The surface this nanobody covers is a largely hydrophobic helical face bordered by an acidic stretch of chain. It belongs to the target, an acyl carrier protein from Pseudomonadota. All structures and binding effects described here are inferred by computation, and none has been observed experimentally.

Target sequence: MNASDLDKVRGFVAGMLRDHDDHGAFSDSESLIKVGRLDSLSVVKLVTFLEGDFAVDFGEVEFDPQRLDSVNGIAAVIEEYRALH

Starting nanobody: QVQLVESVGGLVQPGDSLRLSCAASGPHFRGYNIAWFRQVPGKEREFVSHIHITGLTQYADSVEGRFTISRDSAKRTVYLQMNTLAPEDTAAYYCAARRPIVDLDIRPSDMESWGQGTLVTVSS

Predicted complex (target, then binder):
């Protein structure tokens, strides 16, 4: 995934965290959902972001919150979908 | 092109329970959010319940605590468990499908596919 796409993912995650008054730093490998930094509404927003900005179709790539738990996991889901197309 | 079929409803007494199912056919079912609406003759369809592909559920205030929506992806089916039914719950019940969107307001105009409806009557 190119640096511009990865920055878009980081920016979206940072925005969701700020919307919940979470201004803490995060690495690309850091857990976001399992540790409770992102809630179920945030996961809904993330799914919509992936469909809108990256054309991911969750009818083709199974939704799995464990895979979406970090920036790196999100990037891997995008790359899996791109490899199918 | 998801096609939806509701189970047969029924006539029940106040306080009874009833479980409706919405069976889906067609491609990419797992990528659709599913909602239940209901309609009394002469009124607009009203929101009942919704389940997102992520598993997040939503309920109308009038049914929260009494109704439960769930999904069985292996059976391609969404269920509406209706407990403590009252005469005010009498309506035609419809399931509907849409692709995920950011807006969490669940409106009939946003739905892409509809079932044909099933009648639930709670005696008065």
């Amino acid at each position: 995934m190119n640096a511009s796409d990865l920055d878009k993912v980081r920016g979206f995650v940072a925005g969701m965290l700020r919307d919940h008054d979470d201004h803490g730093a995060f690495s690309d490998s850091e857990s976001l959902i399992k540790v409770g930094r992102l809630d179920s509404l945030s996961v809904v927003k993330l799914v919509t972001f992936l469909e809108g900005d990256f054309a991911v179709d969750f009818g083709e790539v199974e939704f799995d919150p464990q895979r979406l738990d970090s920036v790196n996991g999100i990037a891997a889901v995008i790359e899996e979908y791109r490899a199918l197309h | 092109q998801v096609q939806l079929v509701e189970s047969v409803g029924g006539l029940v007494q106040p306080g009874d329970s009833l479980r409706l199912s919405c069976a889906a056919s067609g491609p990419h079912f797992r990528g659709y959010n599913i909602a239940w609406f209901r309609q009394v003759p002469g009124k607009e369809r009203e929101f009942v319940s919704h389940i997102h592909i992520t598993g997040l559920t939503q309920y109308a205030d009038s049914v929260e605590g009494r109704f439960t929506i769930s999904r069985d992806s292996a059976k391609r089916t969404v269920y509406l468990q209706m407990n403590t039914l009252a005469p005010e719950d009498t309506a035609a019940y419809y399931c509907a499908a849409r692709r995920p969107i950011v807006d969490l307001d669940i409106r009939p105009s946003d739905m892409e596919s509809w079932g044909q409806g099933t009648l639930v009557t709670v005696s008065s």

Residues are numbered sequentially along each chain, not by an antibody scheme. In the starting model, the binder's CDR2 lies over the target's Val43, Val44, Val47, Phe58 and Phe63. CDR1 meets the target from Gly59 to Glu62, while CDR3 reaches Leu41, Val47, Thr48, Glu51 and Asp57. Each variant carries one substitution in the binder and is compared with its parent, the best design up to that point.

Gly31, in CDR1, only grazes the target's Phe58 and Gly59. How would you characterise the effect of Gly31 to Val on binding? The prediction is unfavourable. The variant cannot be placed reliably on the target, so its contacts are unknown. Glycine may be allowing a close approach or a backbone shape that a branched side chain prevents.

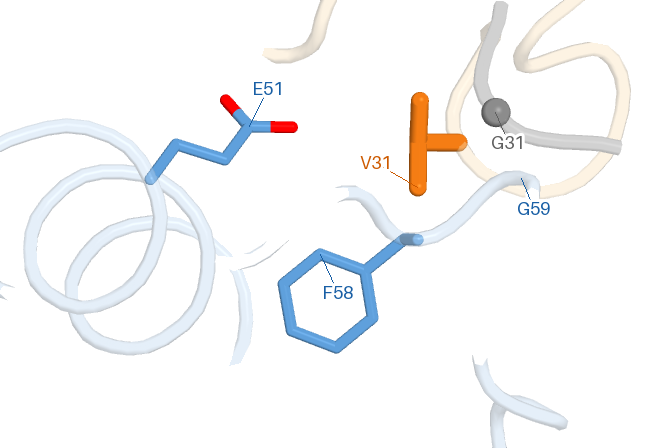
Gly31 to Val near the target's Glu51, Phe58 and Gly59, with the old side chain in grey, the new one in orange and target residues in blue. Each close-up shows one of several predicted models, with close polar atoms joined by dashes; only those that persist from model to model count as bonds in the text.

Thr54, in CDR2, rests against the target's Val43, Val44 and Phe63. If you tried Thr54 to Val, what outcome would you anticipate? Essentially no change is predicted, although the variant's position on the target is uncertain. Valine has nearly the shape of threonine, with a methyl replacing the hydroxyl, which may explain why it is tolerated. Thr54 stays.

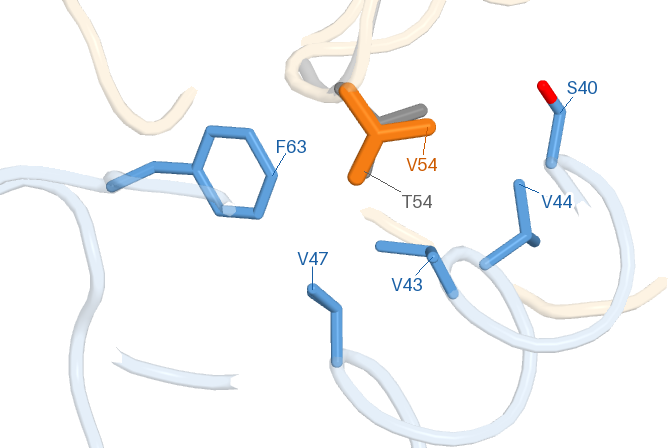
Thr54 to Val among the target's Val43, Val44, Val47 and Phe63.

Arg99, in CDR3, forms a salt bridge with the target's Asp57. Does Arg99 to His improve complementarity at the interface? No, predicted binding worsens, and no dependable model of the complex emerges. Histidine is shorter than arginine and mostly uncharged at neutral pH, so it probably cannot sustain the salt bridge.

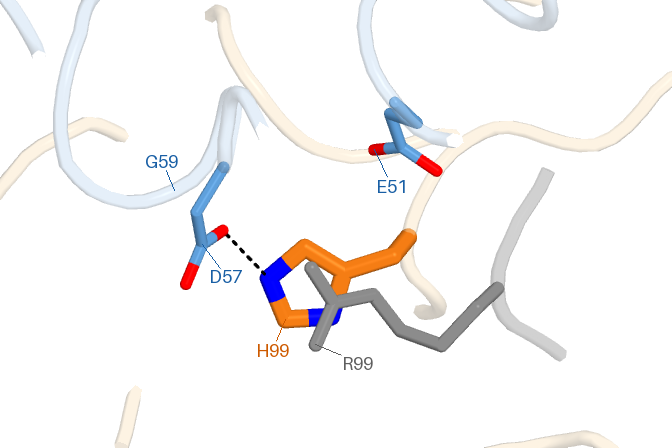
Arg99 to His beside the target's Glu51, Asp57 and Gly59.

Ile101, in CDR3, just brushes the target's Thr48. Is Ile101 to Val likely to strengthen binding? No, it is predicted to be about neutral. Valine makes only faint contact with the target's Val44 and Thr48. Removing one carbon from a side chain so loosely engaged seems to matter little, and the parent is kept.

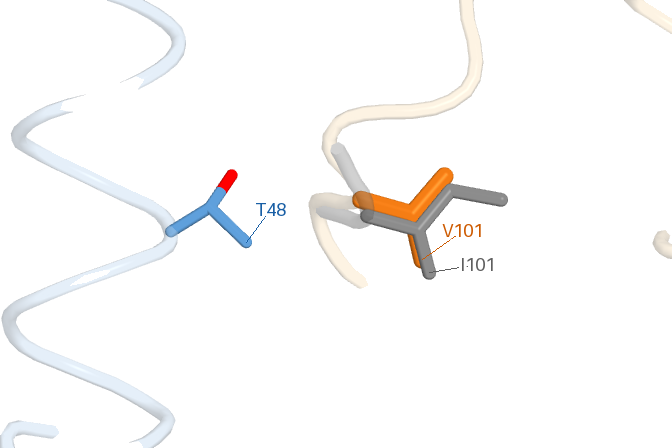
Ile101 to Val next to the target's Thr48.

Return to Gly31 and its light contact with the target's Phe58 and Gly59. Which direction does binding move with Gly31 to Leu? Downward, by the prediction, with the binding arrangement left unresolved. Leucine branches farther from the backbone than valine does, so the difficulty probably goes beyond valine's particular shape.

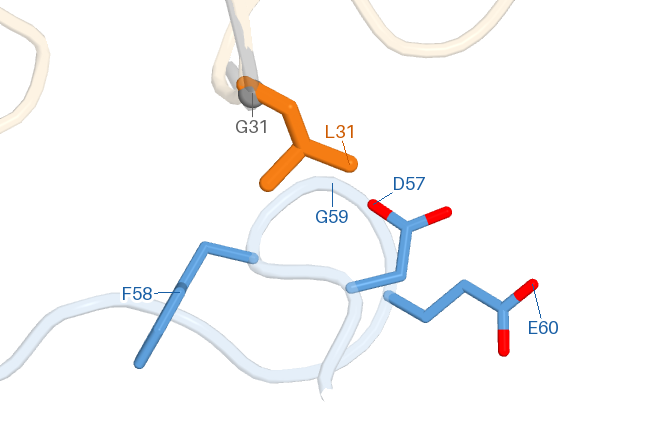
Gly31 to Leu, laid onto the parent's pose, with the target's Asp57, Phe58, Gly59 and Glu60.

An aromatic ring can also go at that position beside the target's Phe58 and Gly59. What is the effect of Gly31 to Tyr? Modelled binding suffers, and again the complex is too uncertain to read. Three differently shaped side chains all fare worse than glycine, suggesting that the loop needs either the free space or glycine's flexibility.

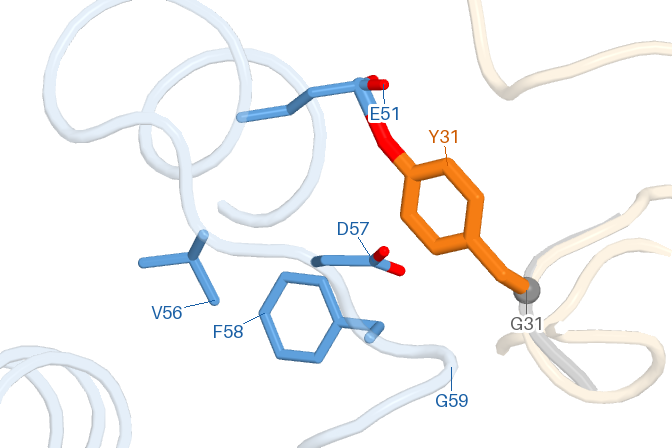
Gly31 to Tyr near the target's Glu51, Val56, Asp57, Phe58 and Gly59.

Thr54 still sits against the target's Val43, Val44 and Phe63. What would you anticipate from Thr54 to Trp? A decline in predicted binding, with no trustworthy placement of the nanobody. A large ring might seem to suit such hydrophobic neighbours, but the site probably lacks room for it.

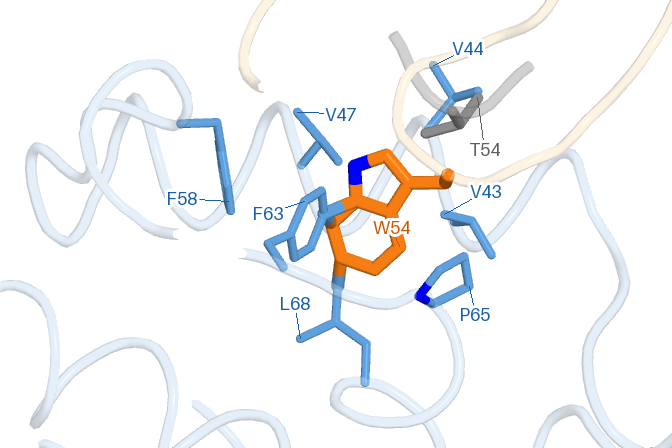
Thr54 to Trp with the target's Val43, Val44, Val47, Phe58 and Phe63.

Pro100, in CDR3, lies against the target's Val47 and Glu51. Does Pro100 to His improve the fit? Yes, predicted binding improves greatly, and this variant becomes the parent. His100 rests against Glu51, though not Val47 in this model. Nearby, the backbone of the binder's Ile101 gains a hydrogen bond to the target's Thr48, while the binder's Val102 loses its contact with that threonine. Histidine offers a polar ring to the acidic glutamate, and removing proline's backbone constraint may also let the loop settle differently.

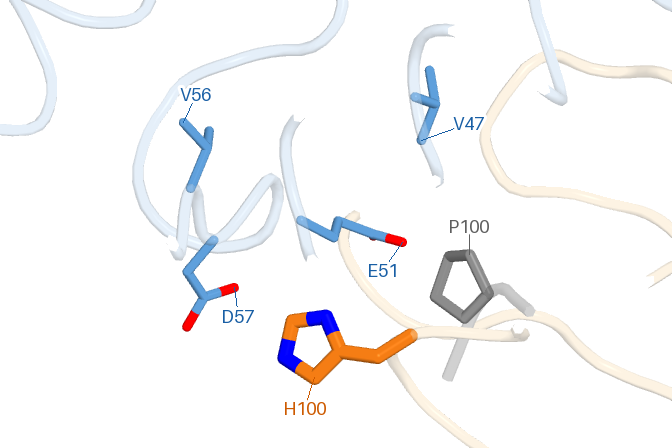
Pro100 to His beside the target's Val47, Glu51, Val56 and Asp57.

In this parent, Thr54 touches the target's Val47 as well as Val43, Val44 and Phe63. Is Thr54 to Ile likely to strengthen binding? No, it is predicted to weaken it sharply. Isoleucine keeps Val43, Val44 and Phe63, but the target's Val47 loses contact with binder residues 52, 53 and 54, and the binder's Leu56 leaves Val44. There are gains elsewhere: the binder's His28 hydrogen-bonds to Asp57, Arg99 pairs with Glu51, and Val102 regains Thr48. These evidently do not compensate. Since valine was tolerated in the earlier parent and tryptophan was not, the likeliest reading is that extra bulk props CDR2 away from the helix.

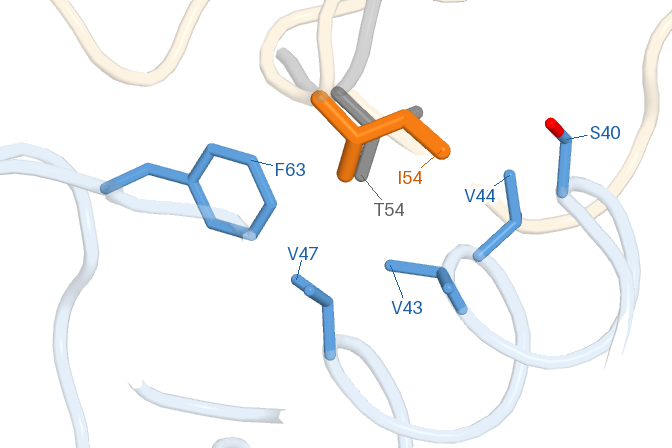
Thr54 to Ile among the target's Val43, Val44, Val47 and Phe63.

Ile101 now hydrogen-bonds through its backbone to the target's Thr48. Which way does binding move with Ile101 to Thr? Upward, according to the calculation, so the substitution is carried forward. Thr101 itself only skims the target's Val44 and Thr48, without that hydrogen bond. Elsewhere in the binder, His28 gains a hydrogen bond to Asp57, Arg30 meets Gly59, and Arg99 adds a salt bridge to Glu51, while His52 loses Val47. A small polar residue may suit this lightly engaged position, but its own contacts do not explain the gain.

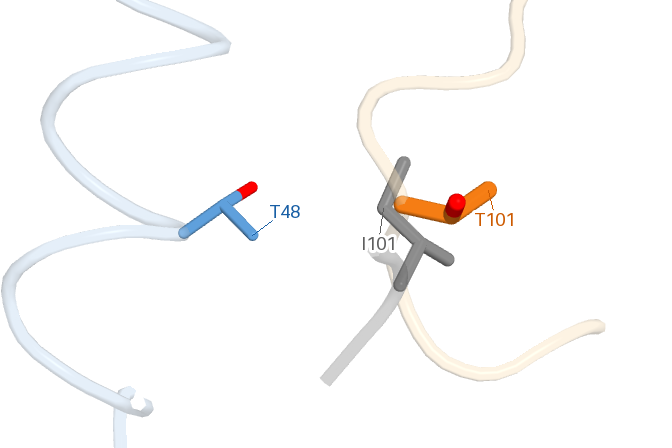
Ile101 to Thr next to the target's Thr48.

Leu56, in CDR2, leans on the target's Val44. How would you characterise the effect of Leu56 to Arg? Strongly unfavourable for predicted binding. Arginine keeps Val44, reaches the target's Leu41 and hydrogen-bonds to its Ser40. However, the binder's His28 loses both Asp57 and Gly59, and His100 loses the contact with Val47 that it has in this parent. The longer side chain may shift the whole nanobody, gaining at one edge and giving up more at the other.

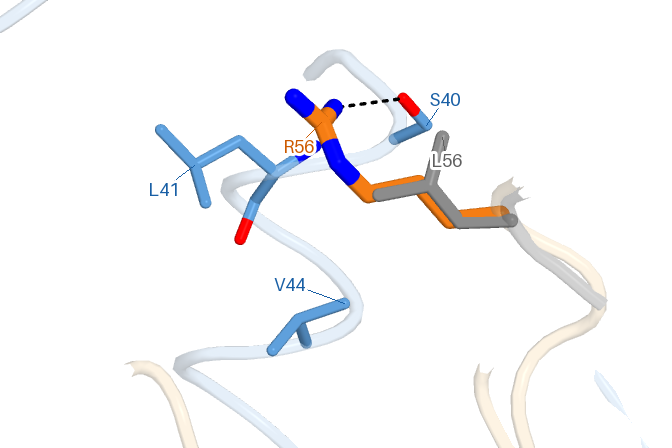
Leu56 to Arg beside the target's Ser40, Leu41 and Val44.

Suppose the same leucine, against the target's Val44, is replaced by a nonpolar ring. What would you anticipate from Leu56 to Phe? A decline is computed. Phenylalanine touches the target's Ser40, Leu41 and Val44, but the binder loses the His28 hydrogen bond to Asp57, the Arg30 contact with Gly59 and the His100 contact with Val47. The resemblance to arginine suggests that bulk is a problem here even without charge, and shows why one residue's new contacts are a poor guide to the whole interface.

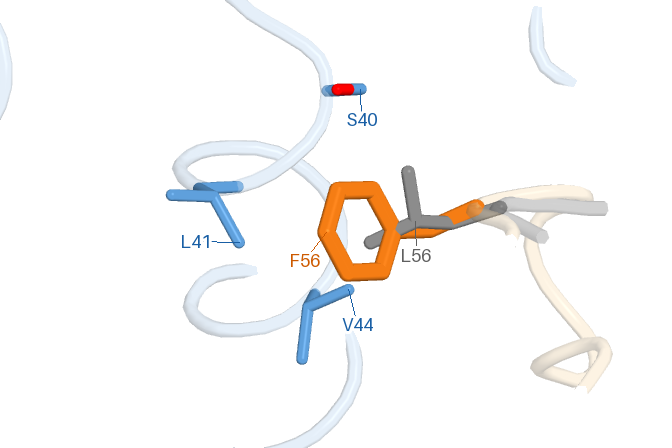
Leu56 to Phe beside the target's Ser40, Leu41 and Val44.

Ile53, in CDR2, sits against the target's Phe58. Does Ile53 to Asn improve complementarity? No, predicted binding worsens greatly, and the model gives no reliable arrangement of the two proteins. An amide is costly to strip of water and probably makes a poor substitute for a hydrocarbon side chain against this aromatic ring.

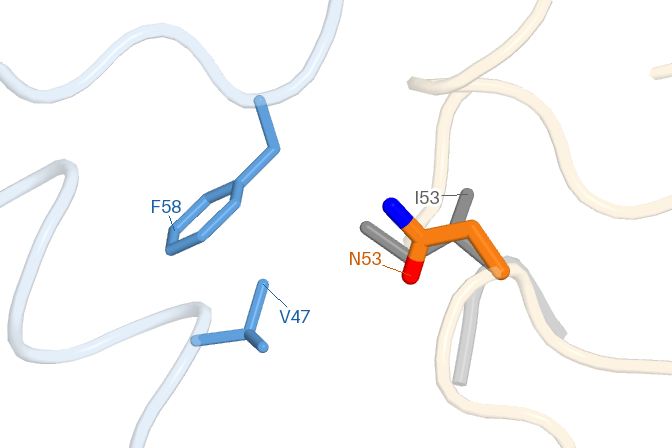
Ile53 to Asn near the target's Val47 and Phe58.

In the current parent, His100 touches the target's Val47 and Glu51 and hydrogen-bonds to the latter. Is His100 to Asn likely to strengthen binding? No, a large loss is predicted. Asparagine keeps the contact and hydrogen bond with Glu51 but misses Val47. The binder also loses the Arg99 salt bridge to Glu51, the His28 hydrogen bond to Asp57 and the Arg30 contact with Gly59. Neither a hydrogen bond nor the mere absence of proline seems sufficient, so the size and shape of histidine's ring probably matter.

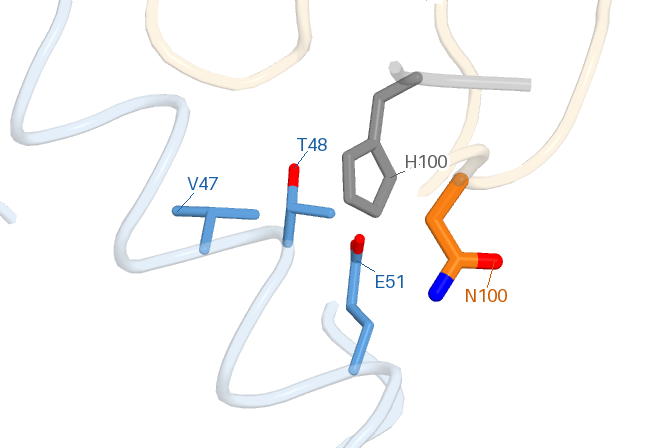
His100 to Asn with the target's Val47, Thr48 and Glu51.

Thr54 remains nestled among the target's Val43, Val44, Val47 and Phe63. Which direction does binding move with Thr54 to Pro? Steeply downward in the prediction, with no credible bound geometry. Proline is compact, but it restricts the backbone and lacks an amide hydrogen, so it may distort CDR2. This site appears to be selective about shape as well as size.

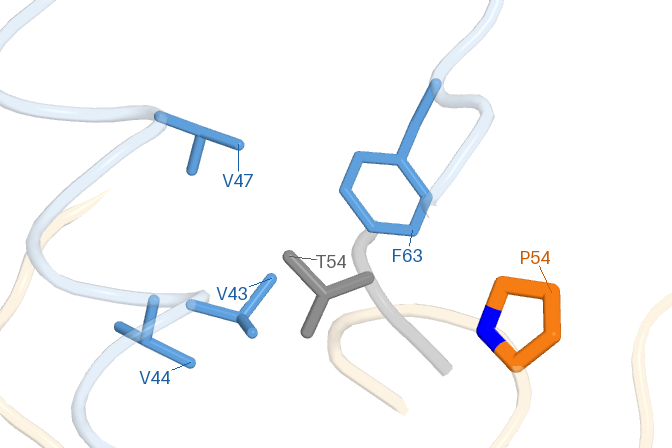
Thr54 to Pro, laid onto the parent's pose, among the target's Val43, Val44, Val47 and Phe63.

His28, in CDR1, hydrogen-bonds to the target's Asp57 and lies along Gly59 and Glu60. What is the effect of His28 to Lys? Favourable: predicted binding improves, and the substitution is kept. Lysine lies against all three residues and forms a salt bridge with Asp57. Its flexible, positively charged side chain probably suits this acidic loop better than a mostly neutral histidine.

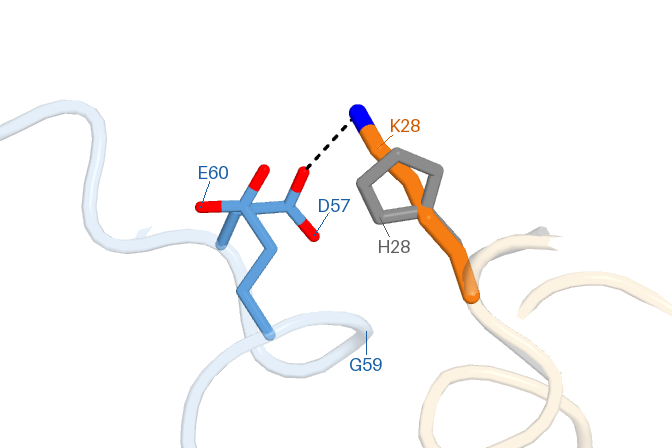
His28 to Lys beside the target's Asp57, Gly59 and Glu60.

The best design overall combines His28 to Lys, Pro100 to His and Ile101 to Thr. It is predicted to bind far better than the starting nanobody, and its interface is modelled with confidence.

Final nanobody: QVQLVESVGGLVQPGDSLRLSCAASGPKFRGYNIAWFRQVPGKEREFVSHIHITGLTQYADSVEGRFTISRDSAKRTVYLQMNTLAPEDTAAYYCAARRHTVDLDIRPSDMESWGQGTLVTVSS

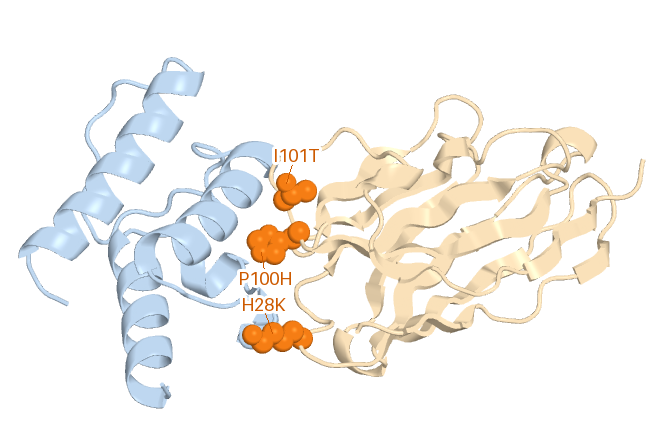
The whole final complex, with the target in pale blue, the binder in pale orange and the side chains that differ from the start as orange spheres.

For this target, the predictions favour a close hydrophobic fit bordered by positive charge. On the acidic side, the binder's Lys28 pairs with Asp57, Arg99 pairs with both Glu51 and Asp57, and Arg30 lies along Gly59 and Glu62. Positions 28 and 99 both do better with a long cationic side chain than with histidine. Position 100, by contrast, does best with histidine, whose ring touches Val47 while hydrogen-bonding to Glu51, and position 101 prefers small, polar threonine.

On the hydrophobic side, the predictions favour a nonpolar residue such as isoleucine at 53 against the target's Phe58, and a compact, threonine-sized one at 54 among Val43, Val44, Val47 and Phe63. The binder's His52 and Val102 also cover Val44, with Val102 extending to Lys45 and Thr48, although neither position was varied. The predictions argue against replacing Gly31 with a bulky residue, enlarging positions 54 or 56, putting proline at 54, or using asparagine at 53 or 100.